# Substitutions in a minibinder against a TlpA family reductase

The target was a TlpA family protein disulfide reductase from *Sporichthya*.

Target sequence: MSALAFSLVACGTKDGPVTPGGEDGFISGDGTVTILSPDERGDPIELAGPKIGGGTIDLAAYRGKVVLINVWGSWCAPCREEAPYLQAAWDQAGSSGDVQFLGLNTKDDAAGAAEAFERRFGITYPSLDDDNGSLLLTFRRTIPPQAIPSTLVLDRQGRVAARIIGPGSRGTFVGLVDRIRSEA

Starting binder: DDDDEILDEYYDYYLRKIKETDNEEFRLHYIYQAYYIKPDKEYVEELKKYVPSEIFDEYLKYLKKYYDR

Predicted complex (target, then binder):
Amino acid sequence: MSALAFSLVACGTKDGPVTPGGEDGFISGDGTVTILSPDERGDPIELAGPKIGGGTIDLAAYRGKVVLINVWGSWCAPCREEAPYLQAAWDQAGSSGDVQFLGLNTKDDAAGAAEAFERRFGITYPSLDDDNGSLLLTFRRTIPPQAIPSTLVLDRQGRVAARIIGPGSRGTFVGLVDRIRSEA
Amino acid sequence: DDDDEILDEYYDYYLRKIKETDNEEFRLHYIYQAYYIKPDKEYVEELKKYVPSEIFDEYLKYLKKYYDR
Repeated sequence: MSALAFSLVACGTKDGPVTPGGEDGFISGDGTVTILSPDERGDPIELAGPKIGGGTIDLAAYRGKVVLINVWGSWCAPCREEAPYLQAAWDQAGSSGDVQFLGLNTKDDAAGAAEAFERRFGITYPSLDDDNGSLLLTFRRTIPPQAIPSTLVLDRQGRVAARIIGPGSRGTFVGLVDRIRSEA
Repeated sequence: DDDDEILDEYYDYYLRKIKETDNEEFRLHYIYQAYYIKPDKEYVEELKKYVPSEIFDEYLKYLKKYYDR
């Protein structure tokens, strides 16, 4: 009788694609979700830059929190589709104080079209202003240039812990944030 | 090698969305995203199957003005 050596590694099971539909007010954005175990995560992300509307954002200030970063542009049709879901997810997950949502507005007009987008969809979380796309290069190992929309969830140490390719749903945004925040 | 895997994941997602979506604006967006990832002729010929050939080049020129660095 062969002895069984057990090393159960439940790594990286991905949710399959989801289809649009339903009356619950949320349609899956058909995004592909990847979750990284802690030993698969890279170095903490270092990123700072101007904020839409003035001031700056520095990711180092958010260590200790789970951070969702959504890469978007006002010109991007799937970005417009997911915007209400992102705001609803922020309304739900952001009140605890240990979660922060941030946008990365890339290749856009921050003072014009981007601010109009935020007003139209009632976006209340801040966005970095990345009008020339240079800040997006910070994520080049996980997001190809121009791959918009994409969403990253950073763990409390600032490492990329999850990624959504394409638009997401409120349930997916909240579910990923909750999963990562529940880590020790 | 890791870079190639990530590019393939995004390309496969966009190609799947191109085939699945009924929304023309989304399909054209995903076509541009797939093209940006894999612009070689062999891959572009696959994308042309999903858009009228007479508008593909004009649409691609239009989108390049907004997406190129």

All structures and outcomes described here were predicted by computation rather than measured.

## 1. L7Y

The interface after L7Y was predicted to be far more stable, and this variant became the baseline. Position 7, in binder helix 1, lay against target loop residue P144 before and after. Aromatic rings stack well on proline, which may explain the gain. Binder I6 also reached target R141, while binder Y67 lost a backbone hydrogen bond to Q146.

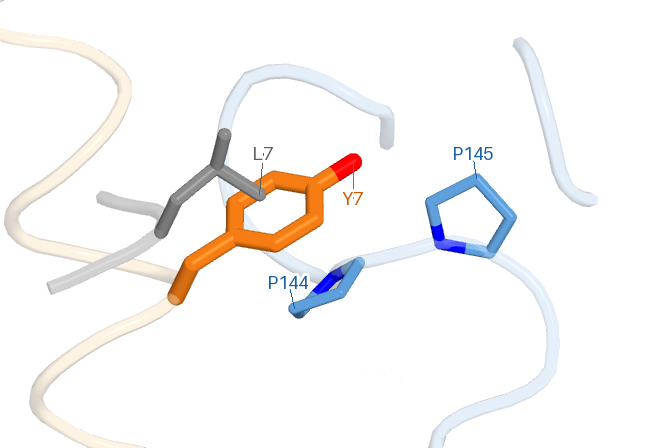
L7Y beside target P144 and P145, with the old side chain gray, the new one orange and target residues blue. In every panel, a dashed line is a polar contact in that particular model; the text follows the consensus of the predictions, so the two can differ.

## 2. F26L

With F26L, predicted affinity fell sharply, and the baseline was kept. In binder helix 2, leucine touched the same helical target residues as phenylalanine (A77, P78 and E81), but the pose shifted. A flat ring probably covered this patch better than a smaller, branched side chain.

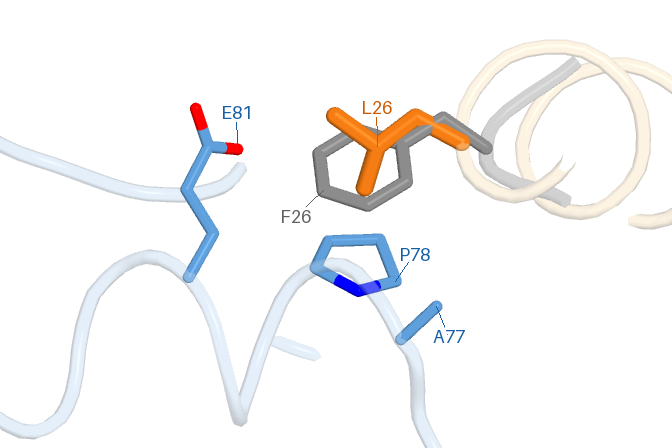
F26L beside target A77, P78 and E81.

## 3. F26L and Y36F

For the variant combining F26L and Y36F, modelled binding strength shrank greatly. L26 again kept its neighbors. Further along helix 2, F36 retained target Q146 but lost P145, and binder Y66 left target W75. Since F26L alone had been very costly, the effect of Y36F remained unclear. Both were discarded.

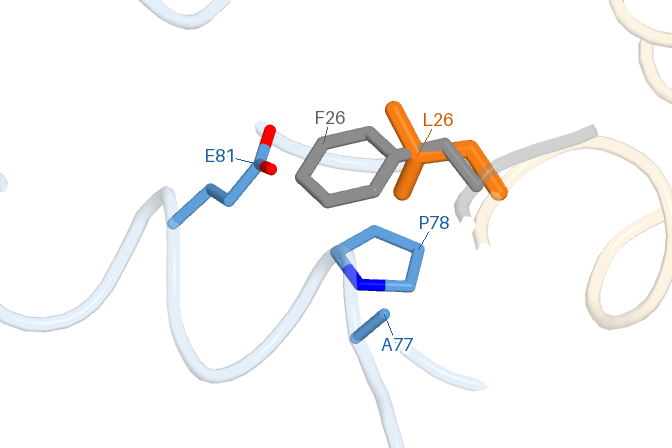
F26L with target A77, P78 and E81.

## 4. Y14F

When Y14F was tried, predicted binding dropped steeply, and it was rejected. Y14, in binder helix 1, had only grazed target A147 and I148, yet removing its hydroxyl left no reliable pose. Such marginal contacts did not explain the loss.

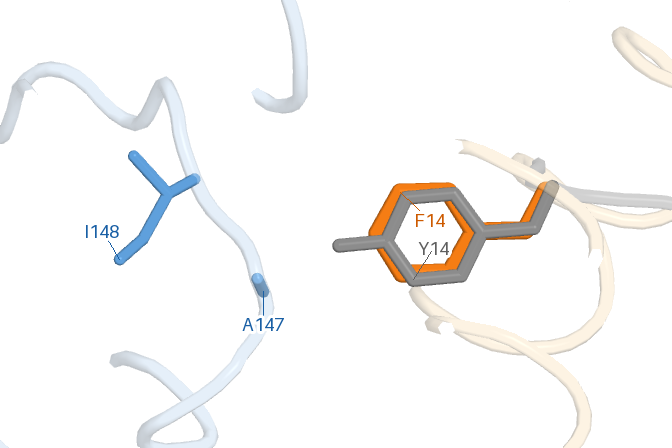
Y14F near target A147 and I148.

## 5. H29D

The computed affinity of the H29D variant came out behind the baseline, which stood. Histidine, in binder helix 2, had rested against target C76 and P78 and hydrogen-bonded to the I148 backbone. Aspartate kept P78 but bonded to the A77 backbone instead, apparently unable to bridge the two target segments.

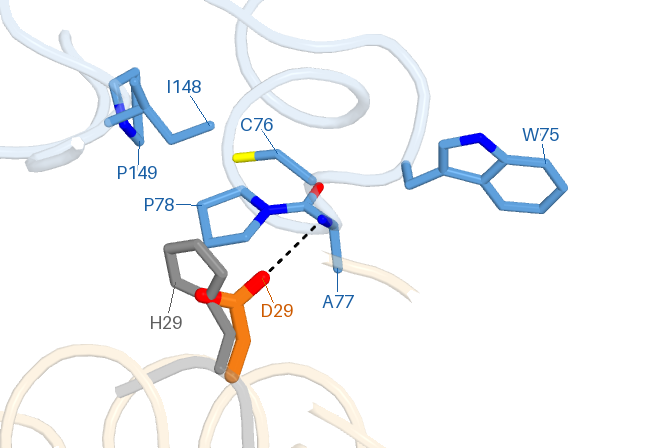
H29D among target W75, C76, A77, P78, I148 and P149.

## 6. Q33W

The Q33W variant's predicted grip was much looser, and it was set aside. From binder helix 2, the glutamine amide had hydrogen-bonded to the backbone of target Q146 and I148. Tryptophan, which gave no dependable pose, was probably too bulky and could not reproduce that bonding.

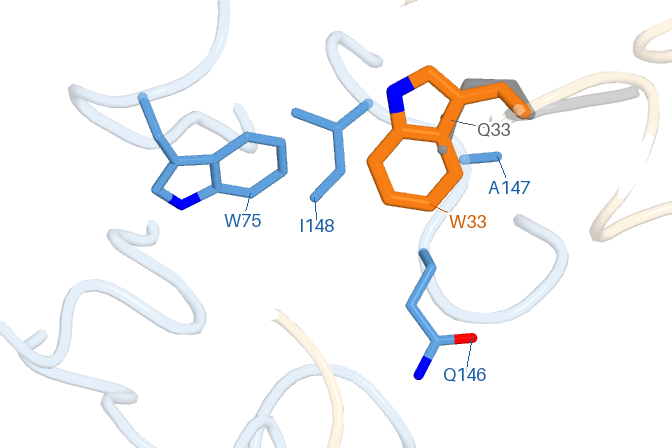
Q33W beside target W75, Q146, A147 and I148.

## 7. R69Q

The modelled interface after R69Q was about as stable as before, so the baseline was unchanged. The binder's terminal arginine had formed a salt bridge with target D109 and a hydrogen bond to the K107 backbone. Glutamine only brushed these residues and W75, suggesting that the arginine's interactions contributed little.

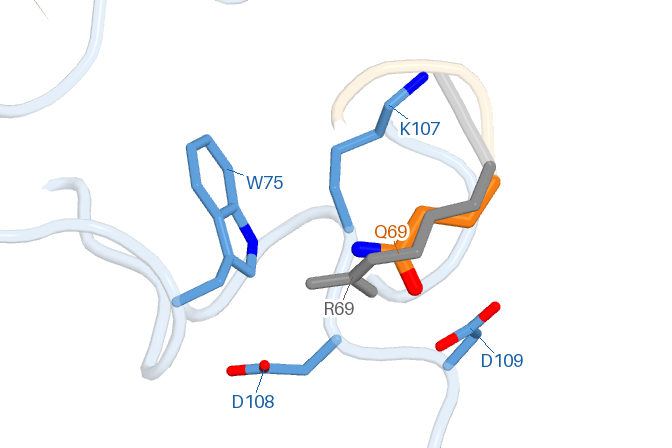
R69Q near target W75, K107, D108 and D109.

## 8. I37L

With I37L, predicted affinity climbed, and the substitution was carried forward. Both side chains met target P144 from binder helix 2. Binder Y7 now also reached target P145, and binder R16 reached D30. Leucine's different branching and stronger helix preference may have seated the binder better.

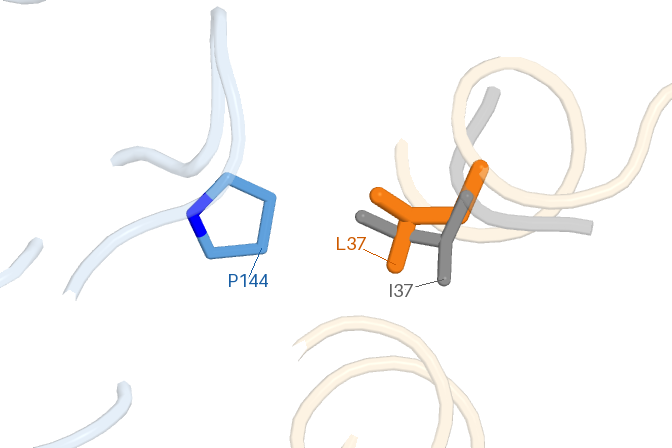
I37L against target P144.

## 9. Y67L

For the Y67L variant, computed binding strength persisted, and the baseline was retained. Leucine in binder helix 4 lay against target W75 as tyrosine had, and binder Y32 joined it there. An aliphatic side chain seemed sufficient beside this indole ring.

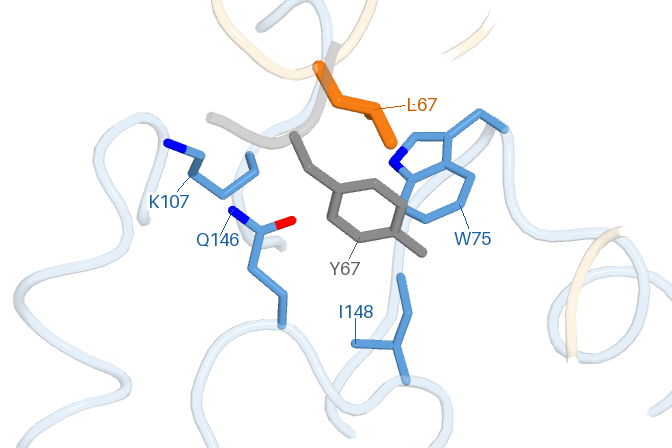
Y67L with target W75, K107, Q146 and I148.

## 10. Y10F, E54D, Y66F and Y67I

When Y10F, E54D, Y66F and Y67I were tried together, predicted binding held steady, and none was adopted. In binder helix 1, F10 kept tyrosine's contacts with target I143, P144, A147, R163 and I165 but lost the hydrogen bond to S150, hinting that the ring mattered more than the hydroxyl. In helix 4, F66 stayed against target W75, I67 withdrew from it, and position 54 remained without a lasting contact.

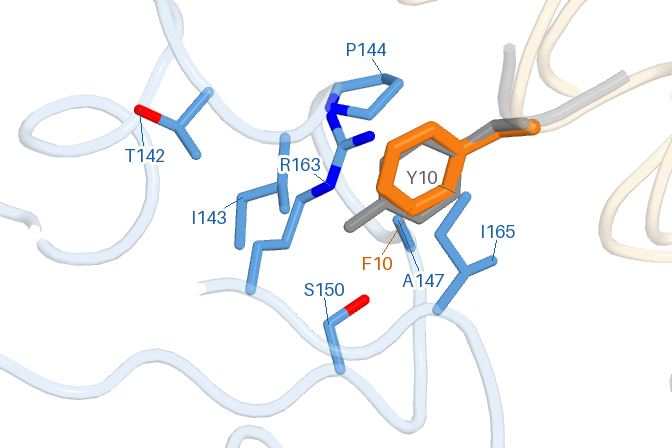
Y10F among target T142, I143, P144, A147, S150, R163 and I165.

## 11. D3E, R16T, Q33H and L37H

The predicted affinity of the variant carrying D3E, R16T, Q33H and L37H came out far behind the baseline. No credible pose emerged, and all were dropped. In the baseline, binder D3 had skimmed target R140, R16 had formed a salt bridge with D30, Q33 had bonded to the loop backbone, and L37 had covered P144. Histidine may have suited neither of the last two roles, but no single cause was isolated.

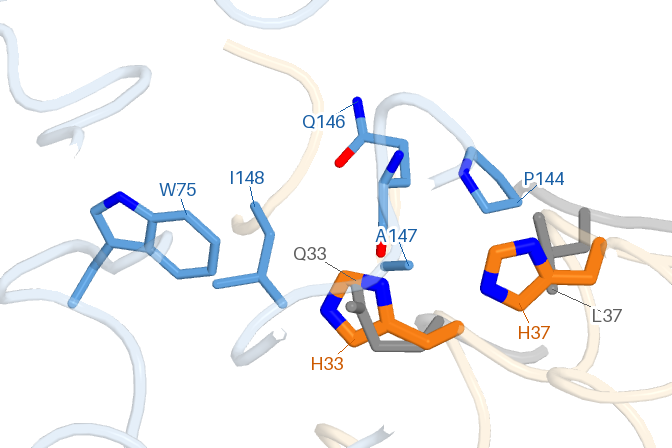
Q33H and L37H beside target W75, P144, Q146, A147 and I148.

## 12. Y7F and Y30G

With Y7F and Y30G, the modelled grip was far looser, and neither was kept. The binder could not be placed reliably. Its Y7 had lain against target P144 and P145, and its Y30 against P78. Glycine removed a ring and tends to destabilize helices, making it the likelier cause, although Y7F was not tested alone.

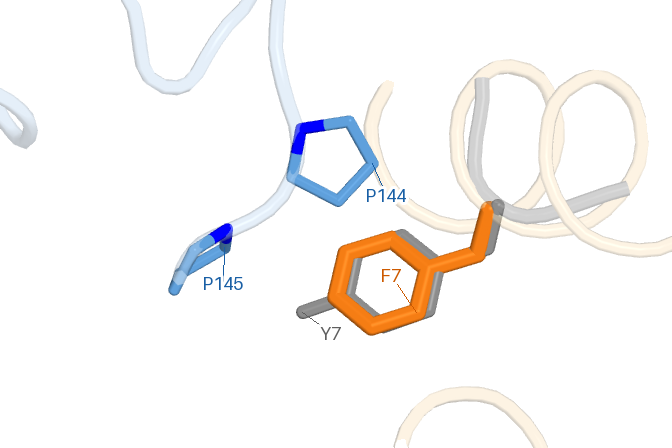
Y7F beside target P144 and P145.

## 13. Y7K and Y10D

The interface after Y7K and Y10D was predicted to be far less stable, and the baseline stood. No trustworthy pose was found. Both binder tyrosines had covered the largely nonpolar surface around target P144, where charged replacements would probably be costly to bury.

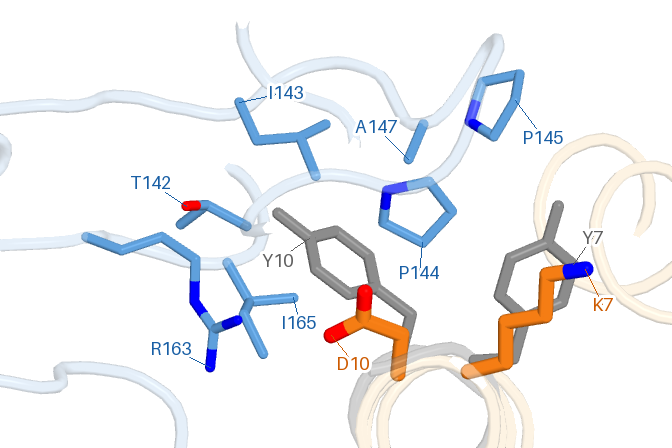
Y10D and Y7K, laid onto the earlier design's pose, with target T142, I143, P144, P145, A147, R163 and I165.

## 14. I6L, L15Y, L63M and Y67L

With I6L, L15Y, L63M and Y67L, computed affinity rose, giving a new baseline. In binder helix 1, L6 kept target R141, T142 and P144 but lost I143, while position 15 still made no lasting contact. In helix 4, M63 newly reached target W75, and L67 kept W75 while adding contact and a backbone hydrogen bond with K107. Fuller nonpolar coverage of W75 may have helped, but Y67L alone had been neutral and no substitution could be credited individually.

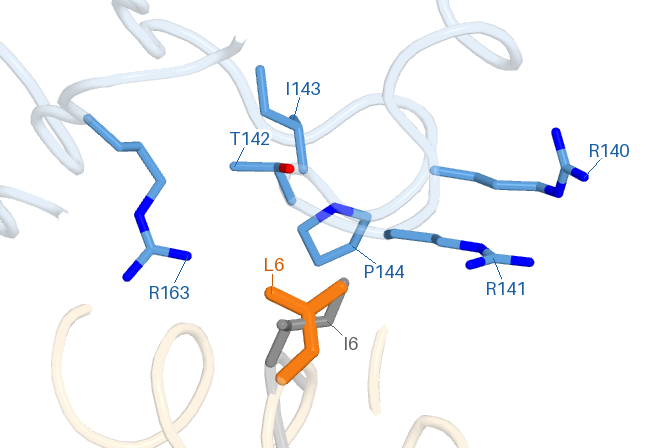
I6L with target R140, R141, T142, I143, P144 and R163.

## 15. Y32A and Y43K

For the variant with Y32A and Y43K, predicted binding strength grew, and both were carried forward. Y32, in binder helix 2, had only grazed target Q146, and neither A32 nor position 43, in helix 3, held a steady contact. The benefit was therefore probably indirect. Binder Y14 gained target A147, L37 gained Q146, and K65 formed a salt bridge with D109. Meanwhile, binder Y10 lost I143 and its S150 hydrogen bond, and Y36 lost P145.

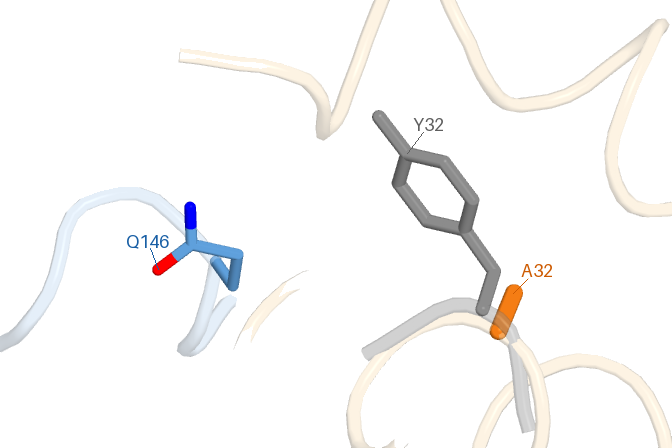
Y32A near target Q146.

## 16. H29D and Y66F

When H29D and Y66F were tried, modelled binding dropped, and both were rejected. Binder D29 lost target W75 and C76 and again exchanged the I148 backbone bond for one to A77. Binder F66 kept W75 and its backbone bond to K107, though it no longer rested against that lysine. The earlier result for H29D made it the likelier cause.

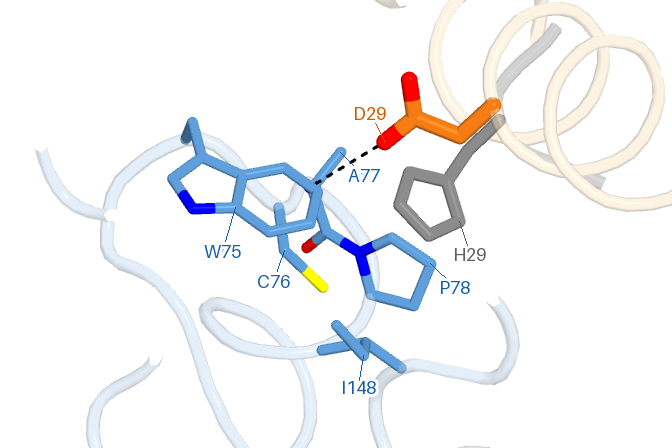
H29D among target W75, C76, A77, P78 and I148.

## The resulting design and the target's preferences

The best design was variant 15, carrying I6L, L7Y, L15Y, Y32A, I37L, Y43K, L63M and Y67L. It had a confidently modelled interface and was predicted to bind far better than the starting binder.

Final binder: DDDDELYDEYYDYYYRKIKETDNEEFRLHYIAQAYYLKPDKEKVEELKKYVPSEIFDEYLKYMKKYLDR

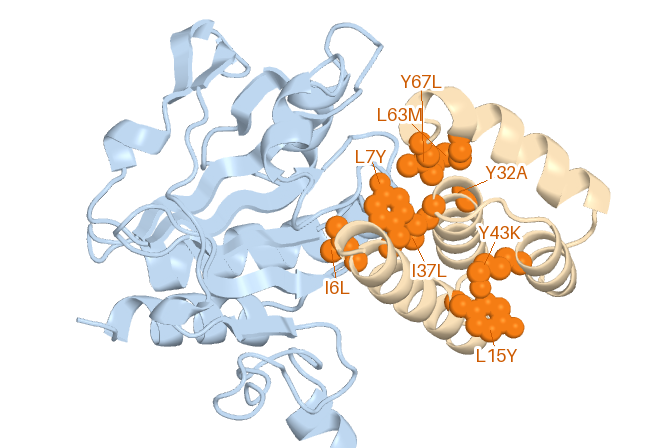
The final complex, with the target pale blue, the binder pale orange and side chains differing from the start as orange spheres.

The predictions favored ring-shaped and nonpolar side chains over the target's prolines: binder Y7, L37 and an aromatic residue at position 10 around P144, and F26 and probably Y30 over P78. They also favored H29 and Q33, which hydrogen-bonded to the backbone of the target's Q146–I148 stretch, and retention of Y14. Target W75 accepted a mixture of aromatic and aliphatic partners at binder positions 63, 66 and 67, while the terminal salt bridge appeared dispensable.

The predictions argued against leucine at binder position 26, phenylalanine at 14, aspartate at 29 and tryptophan at 33. On evidence from combined substitutions only, they also disfavored charges at 7 and 10, glycine at 30 and histidines at 33 and 37.